Designing a helical minibinder against a Burkholderiales thioredoxin

This site posed a problem of mixed chemistry. It lay on a thiol-disulfide isomerase/thioredoxin from Burkholderiales and consisted largely of loops, with greasy side chains beside carboxylates and backbone groups. A binder had to cover the former without stripping water from the latter and leaving them unpartnered. Every structure and outcome described here was computed, and none was measured.

Target sequence: MPASEPLLIACLCAAWCGTCREYEPLFDSLRSEHPGARFAWVDIEDNDEVLGPIDVENFPTLLIARGDTPLFFGTVMPHLQTLARLVQSAVDGNLPGVREAGLEGMPARIRALPSDGL

Starting binder: SPRLRRKLRILEEIRFYYSNYMDARARLMELLRLYAAGEGGEAAEELIRRFMRRVARLETNMNRNYEENVELFLQ

The 75-residue binder met the target with two helices, facing Trp16, a nonpolar patch around Met77, and the acidic Glu45, Asp55 and Glu57. Each design was made from, and compared with, the best one so far, called the working design.

Design 1. The F16L/Y17S variant's affinity was estimated to be close to that of the starting binder, which remained the working design. Binder Phe16 had spread across the target's Thr19, Pro60, Thr75, Met77 and Pro78, whereas leucine reached only Thr19 and Met77. Binder Ser17 just grazed target Asn58, where tyrosine had rested. A new salt bridge from binder Arg54 to target Glu45 may have offset these losses.

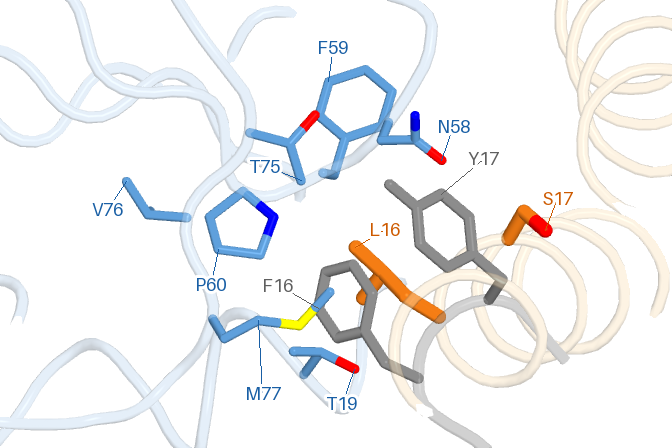
F16L/Y17S near target Thr19, Asn58 and Met77, with old side chains gray, new ones orange and target residues blue. These views use one predicted model apiece and draw its polar contacts as dashes; the text follows the consensus of the predictions, so the two can differ.

Design 2. Grafting E12V/Y17V onto the working design loosened its predicted grip. Binder Glu12 had hydrogen-bonded to target His79 and leaned on Met77; valine only brushed the methionine. Binder Val17 still met target Asn58, but binder Arg54 lost its hydrogen bonds to the target backbone. Neither substitution could be blamed alone.

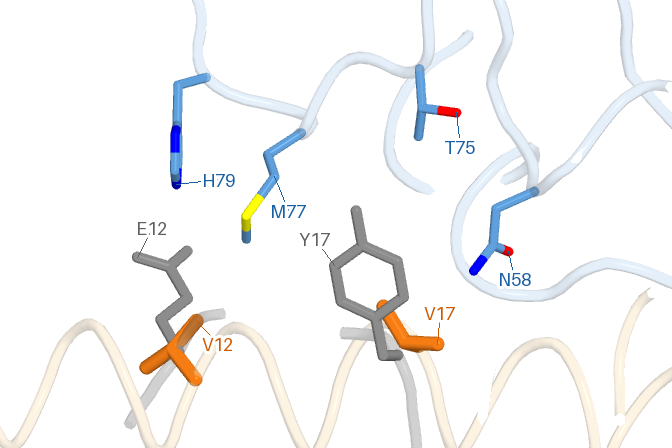
E12V/Y17V near target Asn58, Met77 and His79.

Design 3. The modelled grip of the E12G/E13W variant neither tightened nor loosened. Glycine gave up the bond to target His79, while tryptophan lay against target Met77, as glutamate had. Either that bond was dispensable or the larger ring compensated.

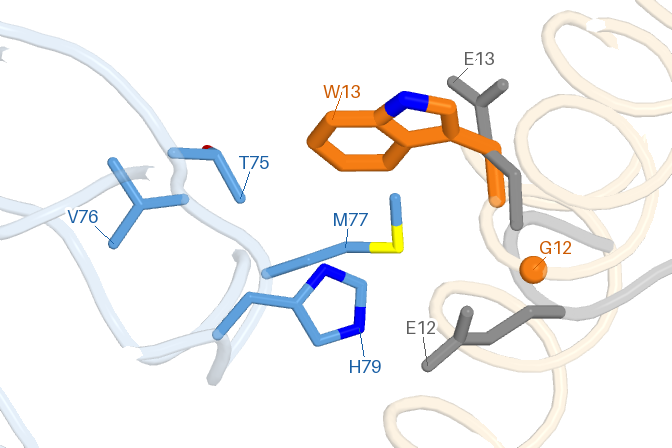
E12G/E13W near target Met77 and His79.

Design 4. With E12W/R57P, predicted binding went down sharply. Binder Trp12 traded target His79 for Pro78 and kept Met77. Binder Arg57 had formed salt bridges with target Asp55 and Glu57, but proline made no lasting contact. Lacking a backbone NH, it may also have strained the second helix.

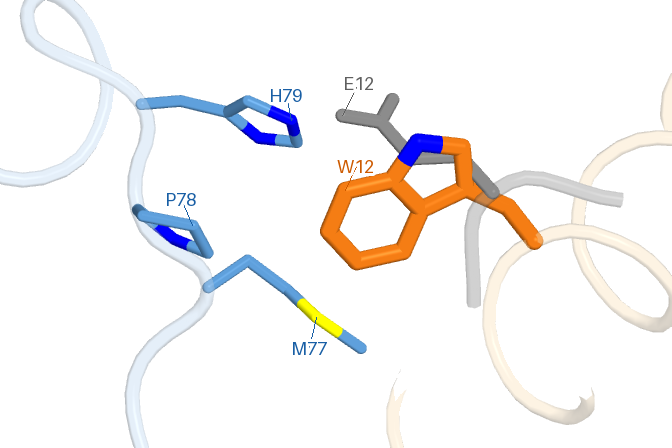
E12W beside target Met77, Pro78 and His79.

Design 5. The computed effect of D23G/A24Q on binding was detrimental. Binder Asp23 had rested on target Trp16 and hydrogen-bonded to the Gly18 backbone; glycine lost the bond and hardly reached the ring. Binder Gln24 kept target Trp16 and added Phe59 and the Glu57 backbone, apparently too little to compensate.

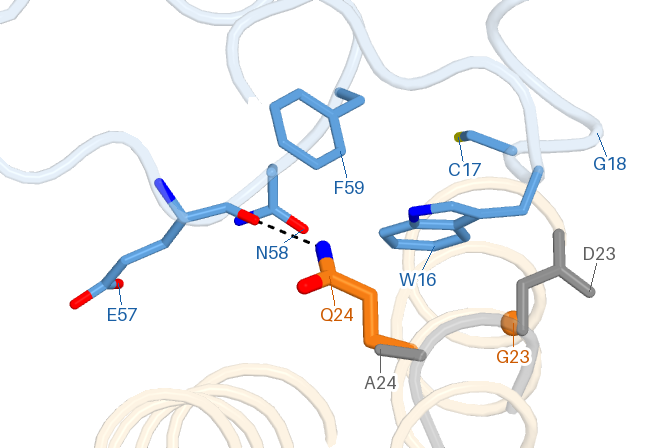
D23G/A24Q near target Trp16, Gly18, Glu57 and Phe59.

Design 6. For E13K/R27N, the estimated affinity was close to that of the working design. Binder Lys13 drew back from target Met77. Binder Asn27 stayed on target Trp16 but lost arginine's salt bridge to Glu45. Binder Arg54 picked up that carboxylate, suggesting that the two arginines could stand in for each other.

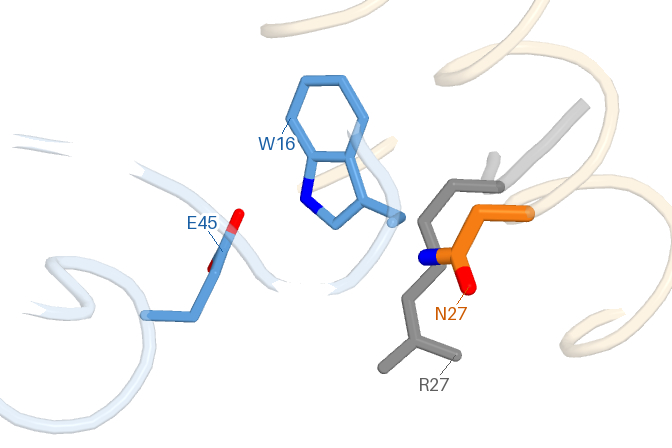
R27N beside target Trp16 and Glu45.

Design 7. Grafting on E12S/Y17K greatly loosened the modelled grip. Binder Ser12 only skimmed target Met77 and His79, although binder Lys17 gained a hydrogen bond to target Asn58. Binder Arg54 lost its bond to the target's Glu57 backbone. These modest changes did not explain so large a drop.

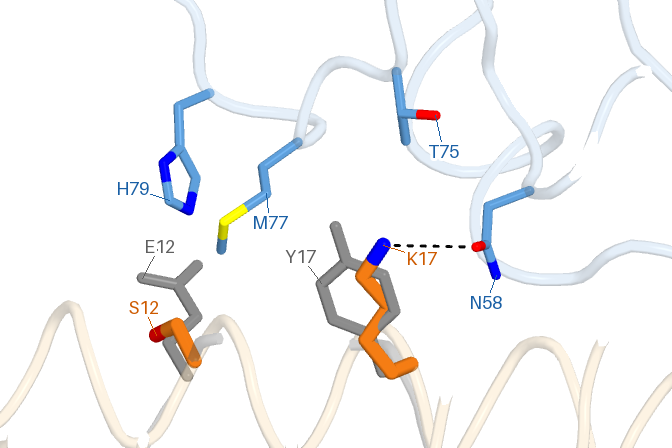
E12S/Y17K near target Asn58, Met77 and His79.

Design 8. The predicted grip of the M29A/R57K variant tightened, and it became the working design. Binder position 29 had no stable target contact before or after. Binder Lys57 lay against target Glu57 without arginine's salt bridges, while a new one joined binder Arg15 to target Glu22. The contacts offered no clear reason for the gain.

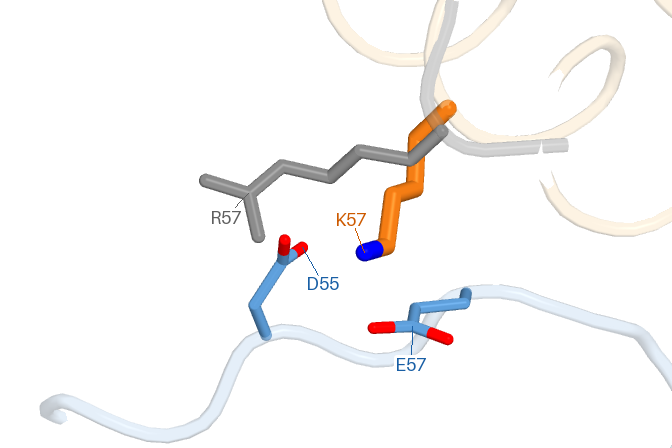
R57K beside target Asp55 and Glu57.

Design 9. With E12M/R50W, predicted binding fell steeply. Binder Met12 touched target His79 without glutamate's hydrogen bond. Binder Arg50 had hovered near target Asp48, whereas tryptophan settled against Ile44, and binder Arg54 left target Trp16. Replacing a positive charge with a bulky ring may have suited this acidic edge poorly.

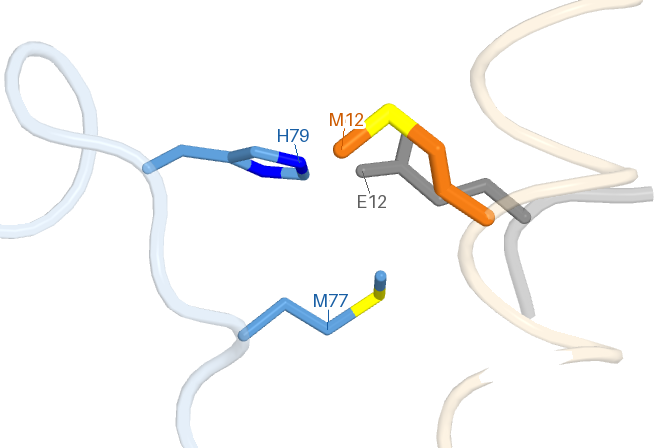
E12M beside target Met77 and His79.

Design 10. The modelled effect of L4E/N69Y was strongly detrimental. Neither binder position had a persistent target contact before or after, yet binder Asn20 lost its hydrogen bond to target Asn58. An indirect effect on the binder's helices was possible, but the cause remained unclear.

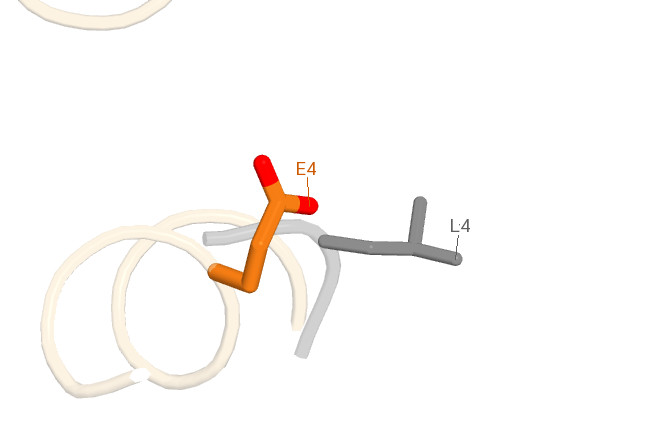
L4E, with no target residue close enough to be drawn.

Design 11. The D23M/N61D variant's affinity was estimated to be far lower than that of the working design. Binder Met23 lost aspartate's bond to the target's Gly18 backbone and scarcely met Trp16. Binder Asn61 had hydrogen-bonded to target Glu57 and Asn58, but aspartate held neither. Its side chain could not donate a hydrogen bond, and Glu57 probably repelled it.

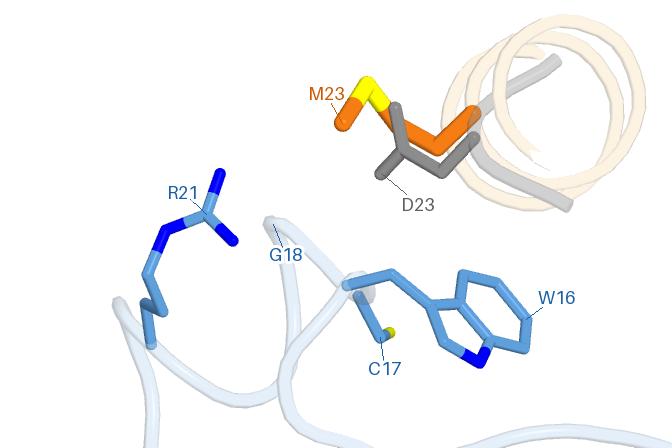
D23M near target Trp16, Cys17 and Gly18.

Design 12. Grafting on F16V/E46R improved the predicted grip, and both substitutions were carried forward. Binder Val16 kept only target Met77 from phenylalanine's broad footprint, while binder Tyr17 gained a hydrogen bond and packing with target Glu57. Binder position 46 had no steady contact in either form. The smaller side chain may have let the helix resettle, or the charge reversal may have suited the acidic surface.

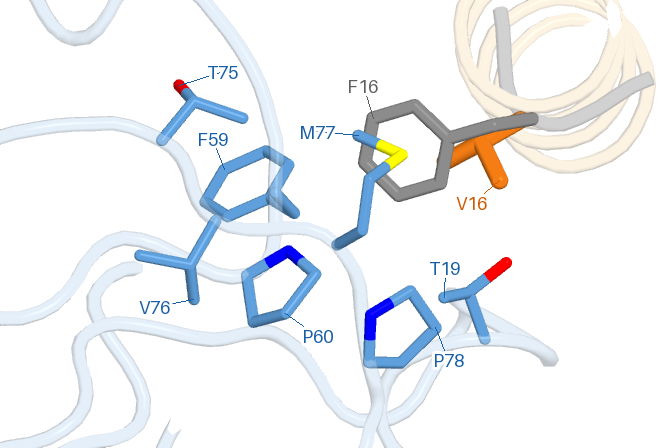
F16V near target Thr19, Pro60, Thr75 and Met77.

Design 13. The computed grip of the E13R/T60I variant was about unchanged, so the working design stayed. Binder Arg13 kept target Met77 and added a salt bridge to Glu57, while binder position 60 remained out of contact. An exposed ion pair competes with water, which may explain why it brought no clear gain.

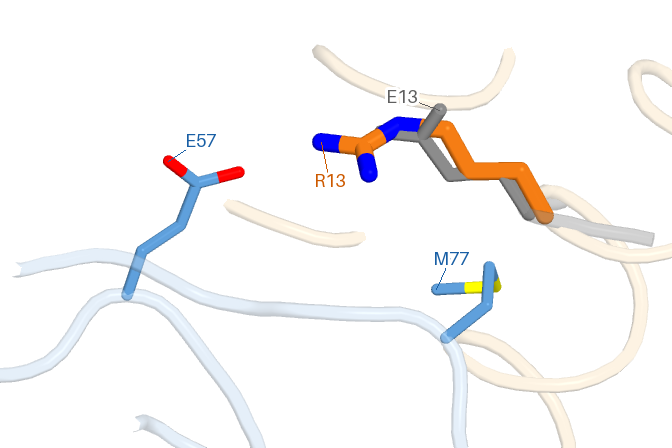
E13R beside target Glu57 and Met77.

Design 14. With F51T/R54I, predicted binding went down. Binder Phe51 had lain against target Trp16 and Glu45, and threonine held neither. Binder Ile54 exchanged arginine's salt bridge to target Glu45 for contact with Phe59. Because binder Arg27 took over that bridge, the lost aromatic packing was a plausible cause.

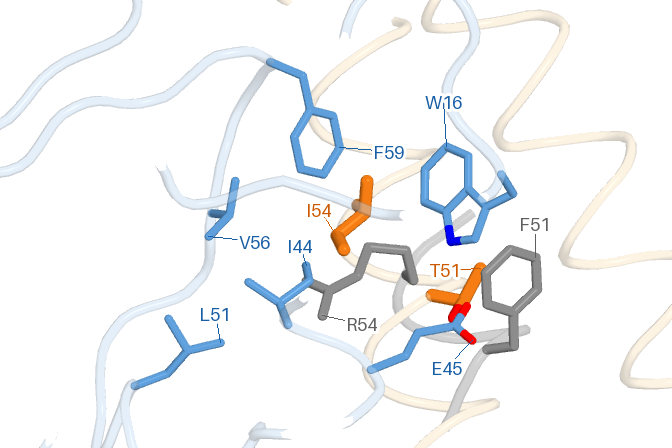
F51T/R54I near target Trp16, Glu45 and Phe59.

Design 15. The predicted effect of E13D/F51E was severely detrimental. Binder Asp13 kept target Met77 and gained a hydrogen bond to His79. Binder Glu51, however, abandoned target Trp16 and placed a negative charge near Glu45, probably adding repulsion to lost packing. Binder Tyr17 also let go of target Glu57 and Asn58.

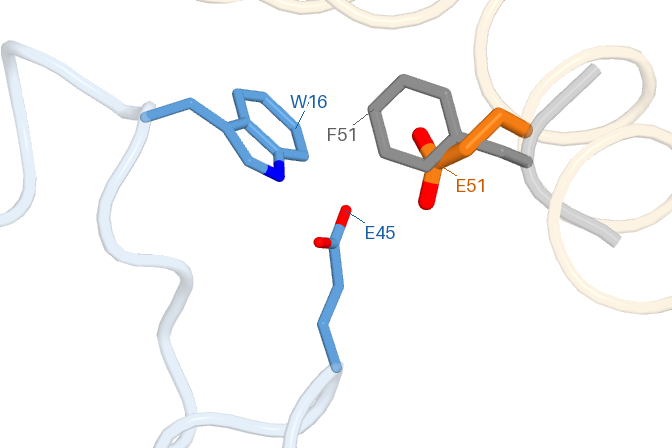
F51E near target Trp16 and Glu45, with the old binder laid onto the new pose.

Design 16. For R54A/K57E, the estimated affinity was far lower than that of the working design. Binder Arg54 and Lys57 had by now paired with target Glu45 and Asp55, respectively. Their replacements merely rested against target Glu57, and the binder shifted. Removing positive charge and adding an acid likely clashed with this acidic face.

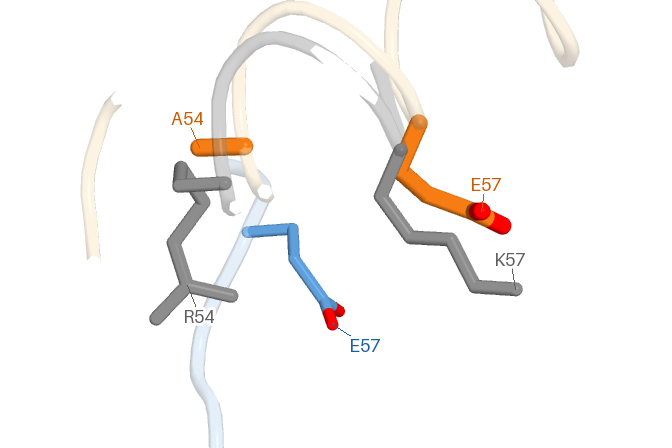
R54A/K57E near target Glu57, with the old binder laid onto the new pose.

Design 17. Grafting on N20H/A24P drastically loosened the predicted grip, and the binder could no longer be placed reliably. Binder Asn20 had hydrogen-bonded to target Thr19, Asn58 and the Phe59 backbone, and binder Ala24 had sat against target Trp16. Histidine may have misfitted that polar network, proline may have bent the first helix, or both.

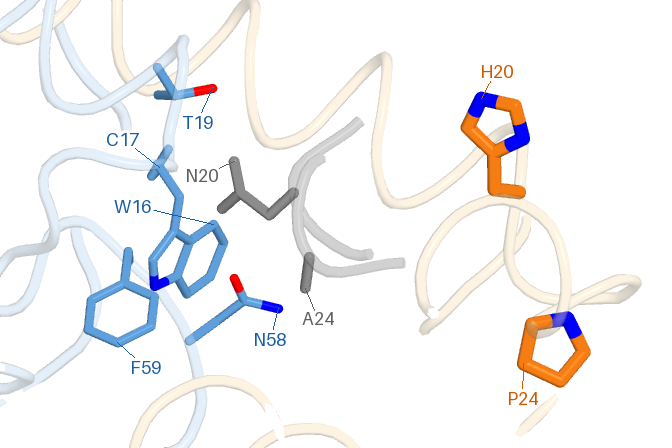
N20H/A24P near target Trp16, Thr19, Asn58 and Phe59, with the variant laid onto the earlier design's pose.

The best overall was design 12, carrying F16V/M29A/E46R/R57K. Its predicted binding was far better than that of the starting binder, and its interface was modelled with confidence.

Final binder: SPRLRRKLRILEEIRVYYSNYMDARARLAELLRLYAAGEGGEAAERLIRRFMRRVAKLETNMNRNYEENVELFLQ

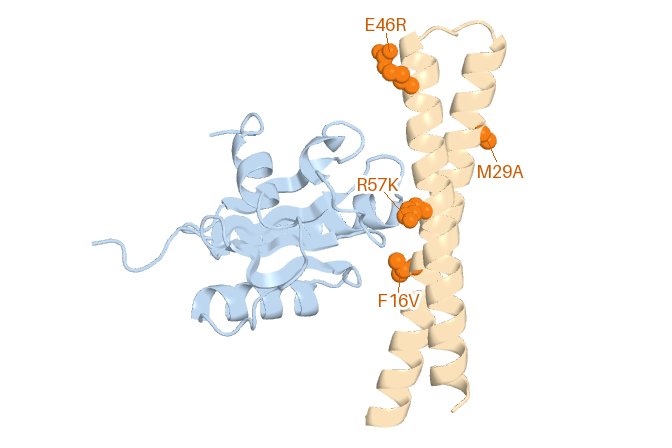
The final complex, with the target pale blue, the binder pale orange and side chains that differ from the start as orange spheres.

Substitutions always came in pairs, so the lessons for single positions remained inferences. The predictions favored surrounding target Trp16 with the binder's aromatic Phe51, small Ala24 and aliphatic Leu58. They also favored short polar side chains nearby: binder Asp23 for the target's Gly18 backbone, Asn20 for its Thr19, Asn58 and Phe59 backbone, and Asn61 for its Glu57, which binder Tyr17 also held.

Along the second helix, the predictions favored positive charge, with binder Arg50, Arg54, Lys57 and Arg64 meeting target Asp48, Glu45, Asp55 and Glu57, respectively. The patch around target Met77 appeared less demanding: valine sufficed at binder position 16, position 13 accepted varied side chains, and no design replacing binder Glu12 gained. The changes to avoid, on these predictions, were acids at binder positions 51, 57 and 61, loss of Asp23, and proline within either helix.